Interface variants of a minibinder against a Gemmataceae nuclease

The starting design is a helical minibinder of 68 residues that rests its third and fourth helices against a helical face of the target, a nuclease from Gemmataceae. All structures and binding effects described here are computed, not measured.

Target sequence: MAKQDPVLKELRSAAKGLLFPSETDAPLEAFAWPGGDGPPDEAAVRANAKVDAEVPVERLTLADLTRTIPDEGRGPFLPLFAVLAHHLSGAAVFKVGETEIDVYIVGRTTDGRYAGVKTKVVET

Starting design: SAQAEREEAEEARLPPEMRRAVQRGYEMYKRAPSVAAFARGLRNLGEYNNEETLTIIIHALQRARRNQ

Predicted starting complex, target first:
């Protein structure tokens, strides 16, 4: 980060201690990217995450992603999702890859950047 | 705006009980010391499952942003 970022600070705080469930539960890390003219889309994700052309990218809603978490584990994520919804417009989920999947929850900040949280998921 | 119009349309399509829940959530949000505290408080009511709670959070915060 080039400077202190209150959105990233809040996201880090809300994500602290959470593990996103899969075969290899992983932490969630806050991130920011240069923004564009509109909400983040697949092209923005490919460019910023340096996704090779042949690697698949799947777009989901936050609700879709939440449904992949067992119900008894969803509660601790609700404050994080609230912080995301508070700061970000046009937020979407992008799953990048197969088997070892990078998951980006990303939206647009009021100052025009893209920001969110990312994690890793293993699906066999 | 086009985004605001989409958000209002989505809210209007909710069942009446959920629209009332969103109104209640919005009022709780305005009184909460933080967004995270709002989310915890809503969950602690014990009246909504986690999916309903997420729905209330999203729509209440979208409304708050539109009303600034």

Binder helix 4 lays T53, L54, I57 and L61 along a largely nonpolar strip formed by target T66, L78, F81, A82, A85 and H86, with V35 and R43 of binder helix 3 alongside. At one end, binder N50 hydrogen-bonds to the backbone of target D71, and binder E51 forms a salt bridge with target R67. At the other, binder R65 hydrogen-bonds to the backbone of target H86. All edits are to the binder, and each variant is built from and compared with the running best, initially the starting design.

1. T53->S is predicted to be neutral. Serine lacks threonine's methyl group but still meets target L78 from helix 4, which suggests that the methyl adds little. Elsewhere, binder Q3 gains a hydrogen bond to target R59 while binder E51 loses its salt bridge. The starting design remains the running best.

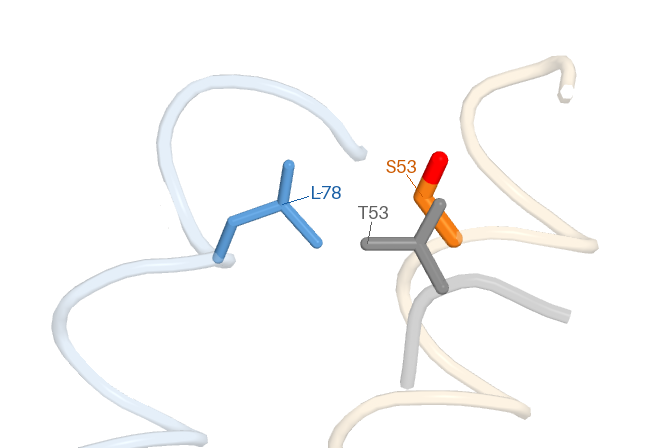
T53->S beside target L78, with the old side chain in gray, the new one in orange and target residues in blue. Only one of the repeated predictions is pictured each time, with dashes for its possible hydrogen bonds; the text follows the consensus of the predictions, so the two can differ.

2. A39->M comes out far ahead in the prediction. Alanine on helix 3 only grazes target L78, P79 and A82, whereas methionine settles against all three. Its long, flexible, nonpolar side chain probably fills space that alanine leaves empty. Binder Q3 also gains hydrogen bonds to target R59 and the A91 backbone, although binder N50 loses its bond. This variant becomes the running best.

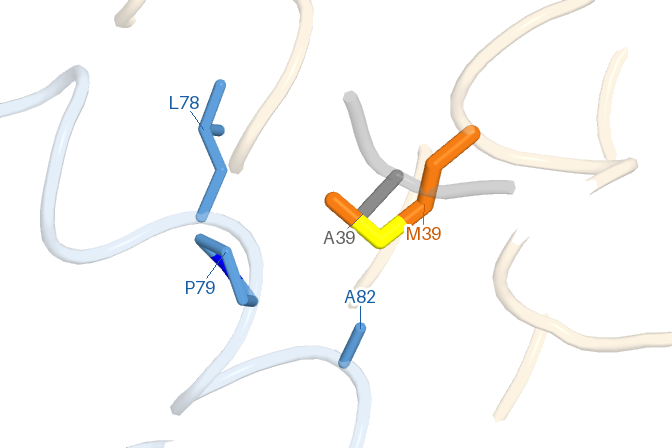
A39->M with target L78, P79 and A82.

3. Q3->D with E7->W is predicted to be strongly deleterious. In the running best, Q3 ties helix 1 to target R59, G90 and A91, and E7 just brushes the latter two. The variant cannot be placed reliably on the target. Aspartate may be too short or tryptophan too bulky, but their effects cannot be separated.

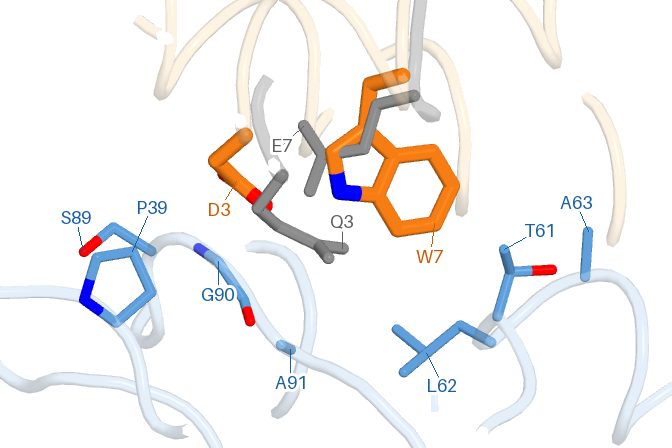
Q3->D and E7->W, laid onto the earlier design's pose, near target S89, G90 and A91.

4. V35->A falls far behind in the prediction. Valine on helix 3 leans against target H86, and with alanine no dependable binding arrangement emerges. The branched side chain appears to supply packing that a lone methyl group cannot.

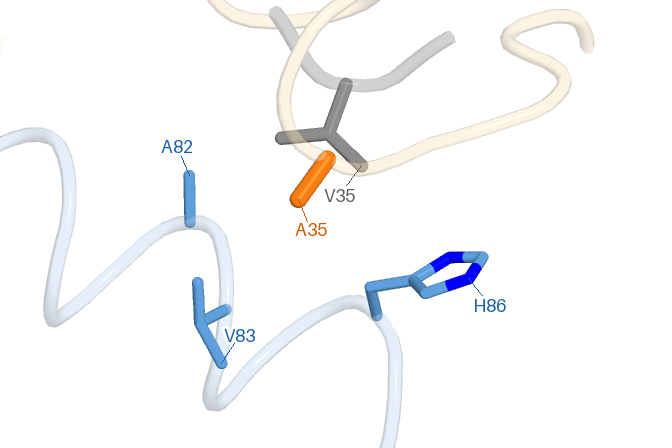
V35->A with target A82, V83 and H86.

5. R65->Y is predicted to be very harmful. Arginine near the end of helix 4 hydrogen-bonds to the backbone of target H86 and lies against H87 and S89. With tyrosine, the binder's position is uncertain. A rigid ring is probably a poor substitute for a flexible side chain that offers hydrogen bonds to the carbonyls at a helix end.

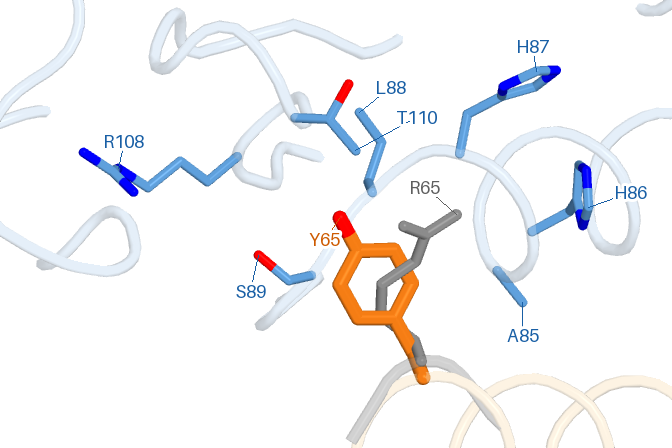
R65->Y near target H86, H87, L88 and S89.

6. With L61->Y, the design comes out far behind in the prediction. Tyrosine on helix 4 touches target A82, A85 and H86 just as leucine does, so the local contacts do not explain the result. Distant contacts disappear, including a salt bridge from binder E10 to target R67, perhaps because the larger ring shifts the whole binder.

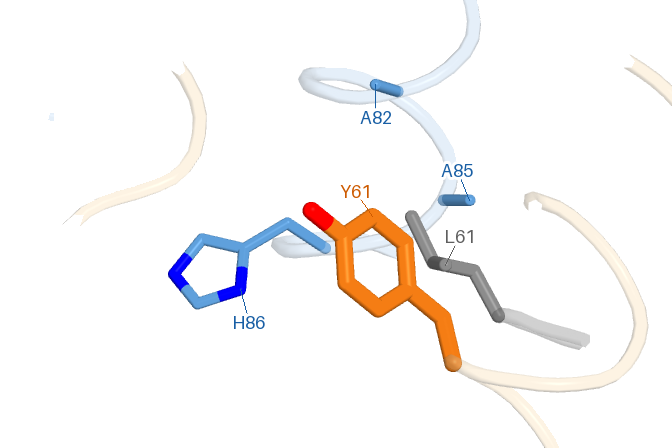
L61->Y against target A82, A85 and H86.

7. Together, M39->I and L54->V are predicted to be strongly deleterious. Isoleucine keeps target A82 but no longer reaches L78 or P79. Valine on helix 4 keeps target T66, L78 and F81 but loses R74. Both replacements have less reach and branch close to the backbone, so either could loosen the nonpolar core. New hydrogen bonds to target D71 do not compensate.

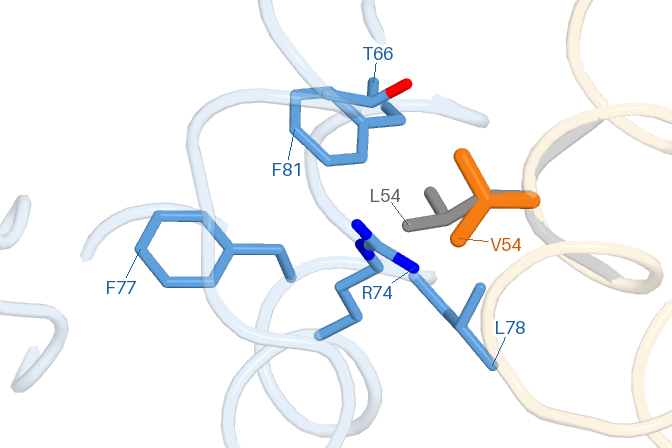
L54->V among target T66, R74, L78 and F81.

8. E10->L with M39->D lands far behind in the prediction. Binder E10 on helix 1 had a hydrogen bond to target T61 and a salt bridge to R67, neither of which leucine can form. Aspartate brings a charge to the nonpolar patch that methionine covered, which is probably costly. The variant has no reliable placement, and neither edit is isolated.

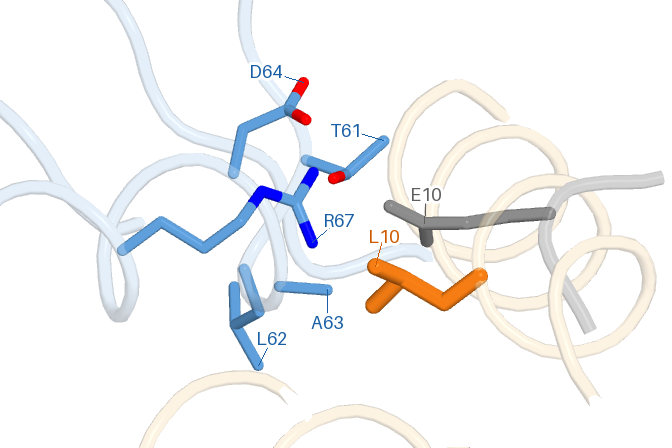
E10->L, laid onto the earlier design's pose, near target T61, D64 and R67.

9. The pairing of R43->W and N50->A is predicted to be very harmful. In the running best, binder R43 only skims target L78 and binder N50 rests against target G75. The variant finds no well-defined position on the target, a result that these modest contacts do not explain.

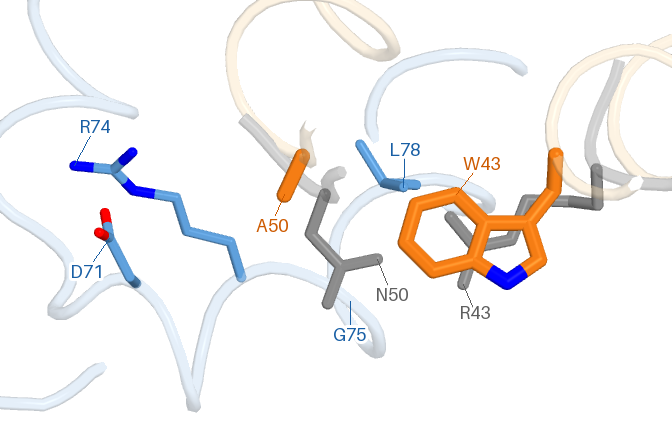
R43->W and N50->A with target D71, R74, G75 and L78.

10. Y29->H comes out about level in the prediction. Tyrosine on helix 2 hydrogen-bonds to target H86, whereas histidine bonds to the backbone of target A85 and touches S89. One polar ring seems able to stand in for the other, even though binder Q3, E10 and R65 lose polar contacts. The edit is not carried forward.

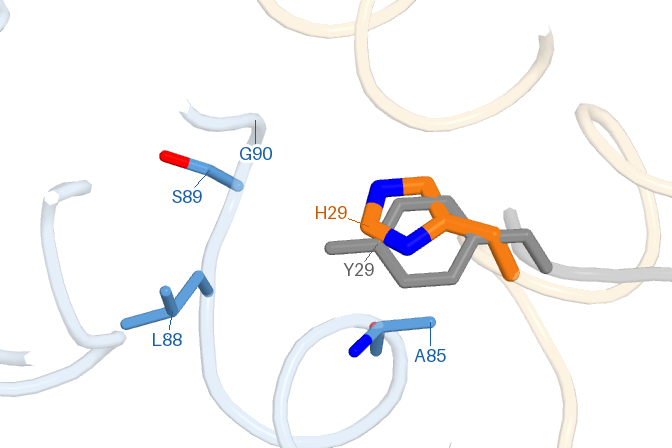
Y29->H near target A85 and S89, with the old binder laid onto the new pose.

11. Q3->E with E5->A is predicted to be beneficial. Glutamate gives up glutamine's hydrogen bonds to target R59 and A91, forms a salt bridge with target R108, and nestles among target G38, P39, S89 and G90. Binder A2 and R6 now meet target P39, and R6 bonds to the target P40 backbone, while binder E10 loses its polar contacts. Position 5 has no lasting contact before or after. The new charge pair plausibly reseats helix 1, but neither edit is tested alone. Both join M39 in the running best.

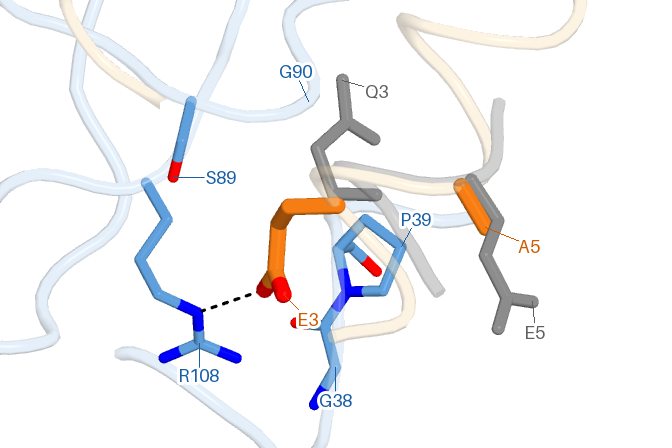
Q3->E and E5->A with target G38, P39, S89, G90 and R108, the old binder laid onto the new pose.

12. M39->A with R43->W comes out far behind in the prediction. Tryptophan keeps arginine's contact with target L78, but alanine scarcely reaches target L78, P79 and A82. Binder E3 also loses its salt bridge to target R108. The contacts point toward the vacated methionine site, though this pair alone cannot establish the cause.

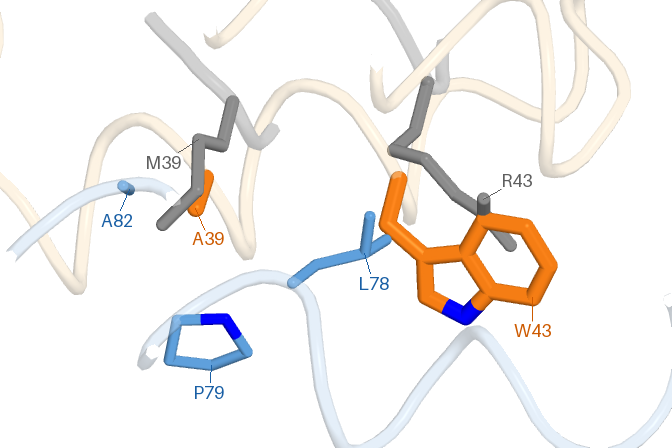
M39->A and R43->W with target L78, P79 and A82.

13. R43->W alone is predicted to be harmless. Either side chain lies against target L78 from helix 3, so the positive charge appears dispensable. This implicates M39->A in the decline of variant 12. The running best keeps R43.

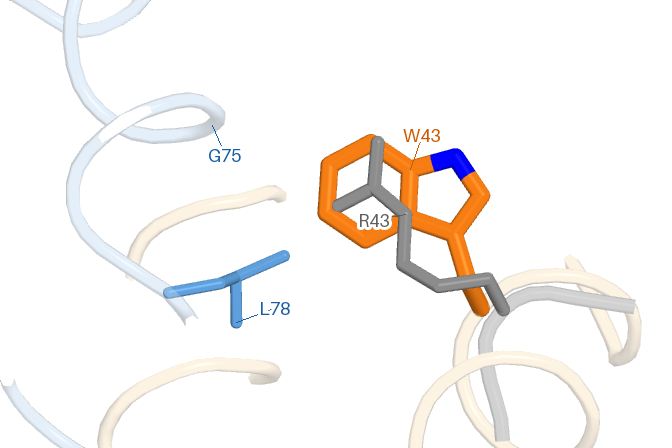
R43->W beside target G75 and L78.

14. N50->A is predicted to be neutral. Alanine on helix 4 still touches target R74 but cannot hydrogen-bond to the D71 backbone, so that bond seems to matter little. Both edits of variant 9 are thus tolerated singly, and their joint penalty may reflect the combination or the earlier helix 1 sequence. N50 stays.

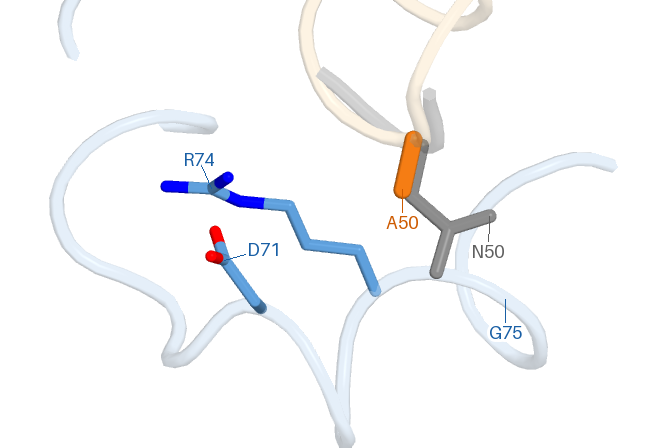
N50->A with target D71, R74 and G75.

15. V35->P with N50->A comes out behind in the prediction. Alanine again touches target R74, while proline loses valine's contact with target H86 and makes no lasting replacement. Since N50->A alone is neutral, proline is the likely cause, through lost packing or a disturbed helix 3 backbone.

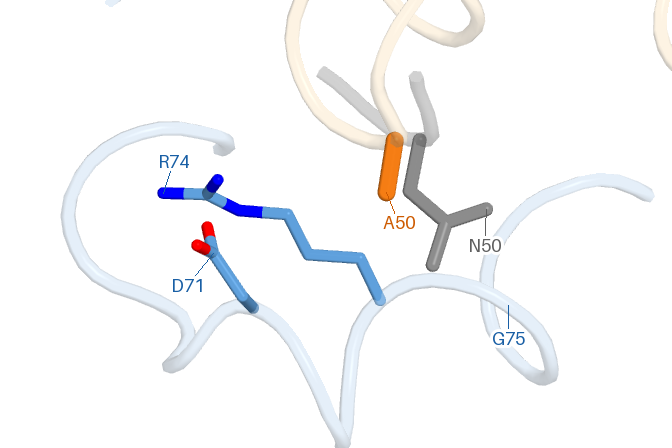
N50->A, one edit of this pair, near target D71, R74 and G75.

16. On its own, M39->A is predicted to be strongly deleterious. Without methionine spanning target L78, P79 and A82, this variant has no dependable placement. The result mirrors variant 2 and indicates that the edited helix 1 cannot make up for the missing side chain.

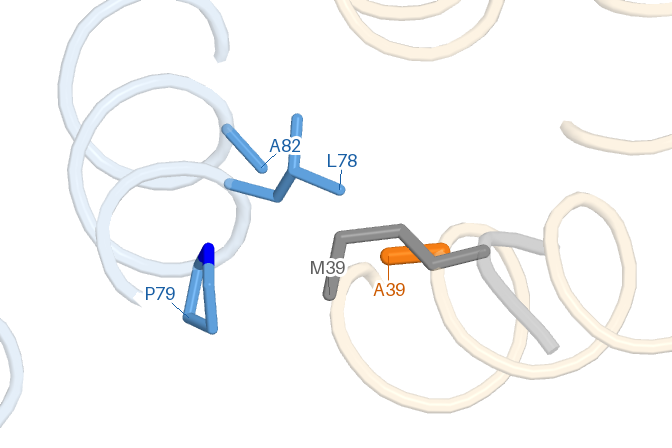
M39->A facing target L78, P79 and A82.

17. E51->F with I58->A ends up far behind in the prediction. Phenylalanine adds contacts with target A63 and T66 but forfeits the salt bridge to R67. Further along helix 4, isoleucine had fitted against target L62 and F81, whereas alanine only brushes L62 and A85. The lost charge pair, the lost nonpolar bulk or both could be responsible.

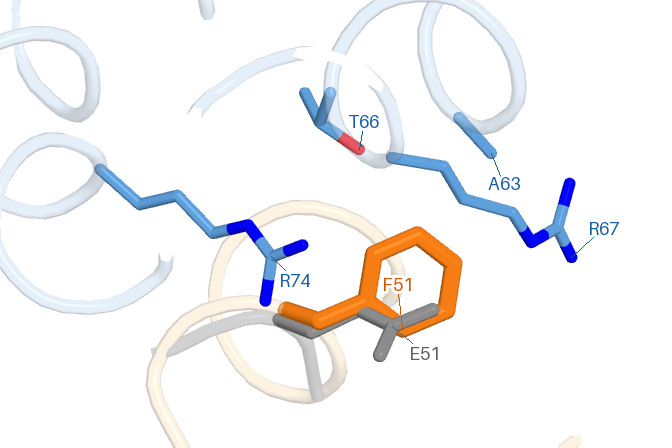
E51->F among target A63, T66, R67 and R74.

18. R65->V is predicted to be very harmful. In the running best, arginine hydrogen-bonds to the backbones of target H86 and H87 and touches L88. Valine's short side chain cannot make such bonds, and the variant's placement is uncertain. Taken with the tyrosine result, this suggests that the site needs arginine's reach and hydrogen-bond donors.

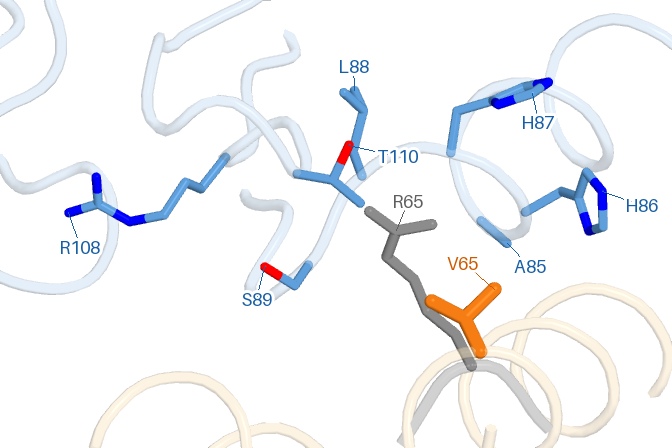
R65->V, laid onto the earlier design's pose, near target H86, H87 and L88.

19. A2->E with M39->A comes out far behind in the prediction. Binder A2 had touched target P39, and binder M39 had covered target L78, P79 and A82. No reliable complex emerges. Because M39->A alone carries a large penalty, the effect of glutamate at position 2 remains unknown.

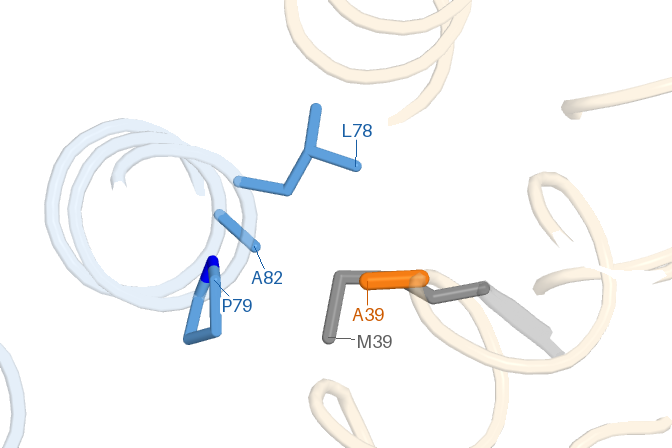
M39->A, one edit of this pair, with target L78, P79 and A82.

The overall best is variant 11, which carries Q3->E, E5->A and A39->M. It comes out far ahead of the starting design in the prediction, and its interface is modelled with confidence.

Final design: SAEAAREEAEEARLPPEMRRAVQRGYEMYKRAPSVAAFMRGLRNLGEYNNEETLTIIIHALQRARRNQ

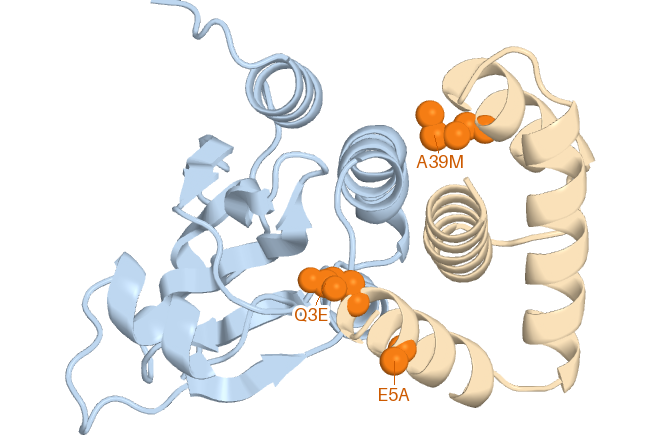
The final complex, with the target in pale blue, the binder in pale orange and the side chains from Q3->E, E5->A and A39->M as orange spheres.

The predictions favor a binder that covers the target's L78 to H86 helix with closely fitted nonpolar side chains. The clearest preference is for methionine at binder position 39, reaching across target L78, P79 and A82. Valine is favored at binder position 35 and leucine at 61. Binder L54 and I58 complete this surface, although the evidence for them comes only from paired edits.

Around that core, the predictions favor polar side chains matched to their partners, above all binder R65 against the backbone at the end of the target helix. Binder E3 opposite target R108 and binder E51 opposite target R67 have support from paired edits. Binder positions 29, 43, 50 and 53 each tolerate the one substitution tried singly.

On predicted binding, the changes to avoid are alanine at binder position 35 or 39, proline at 35, tyrosine at 61, and tyrosine or valine at 65. Aspartate or isoleucine at 39 is also suspect, as is combining R43->W with N50->A.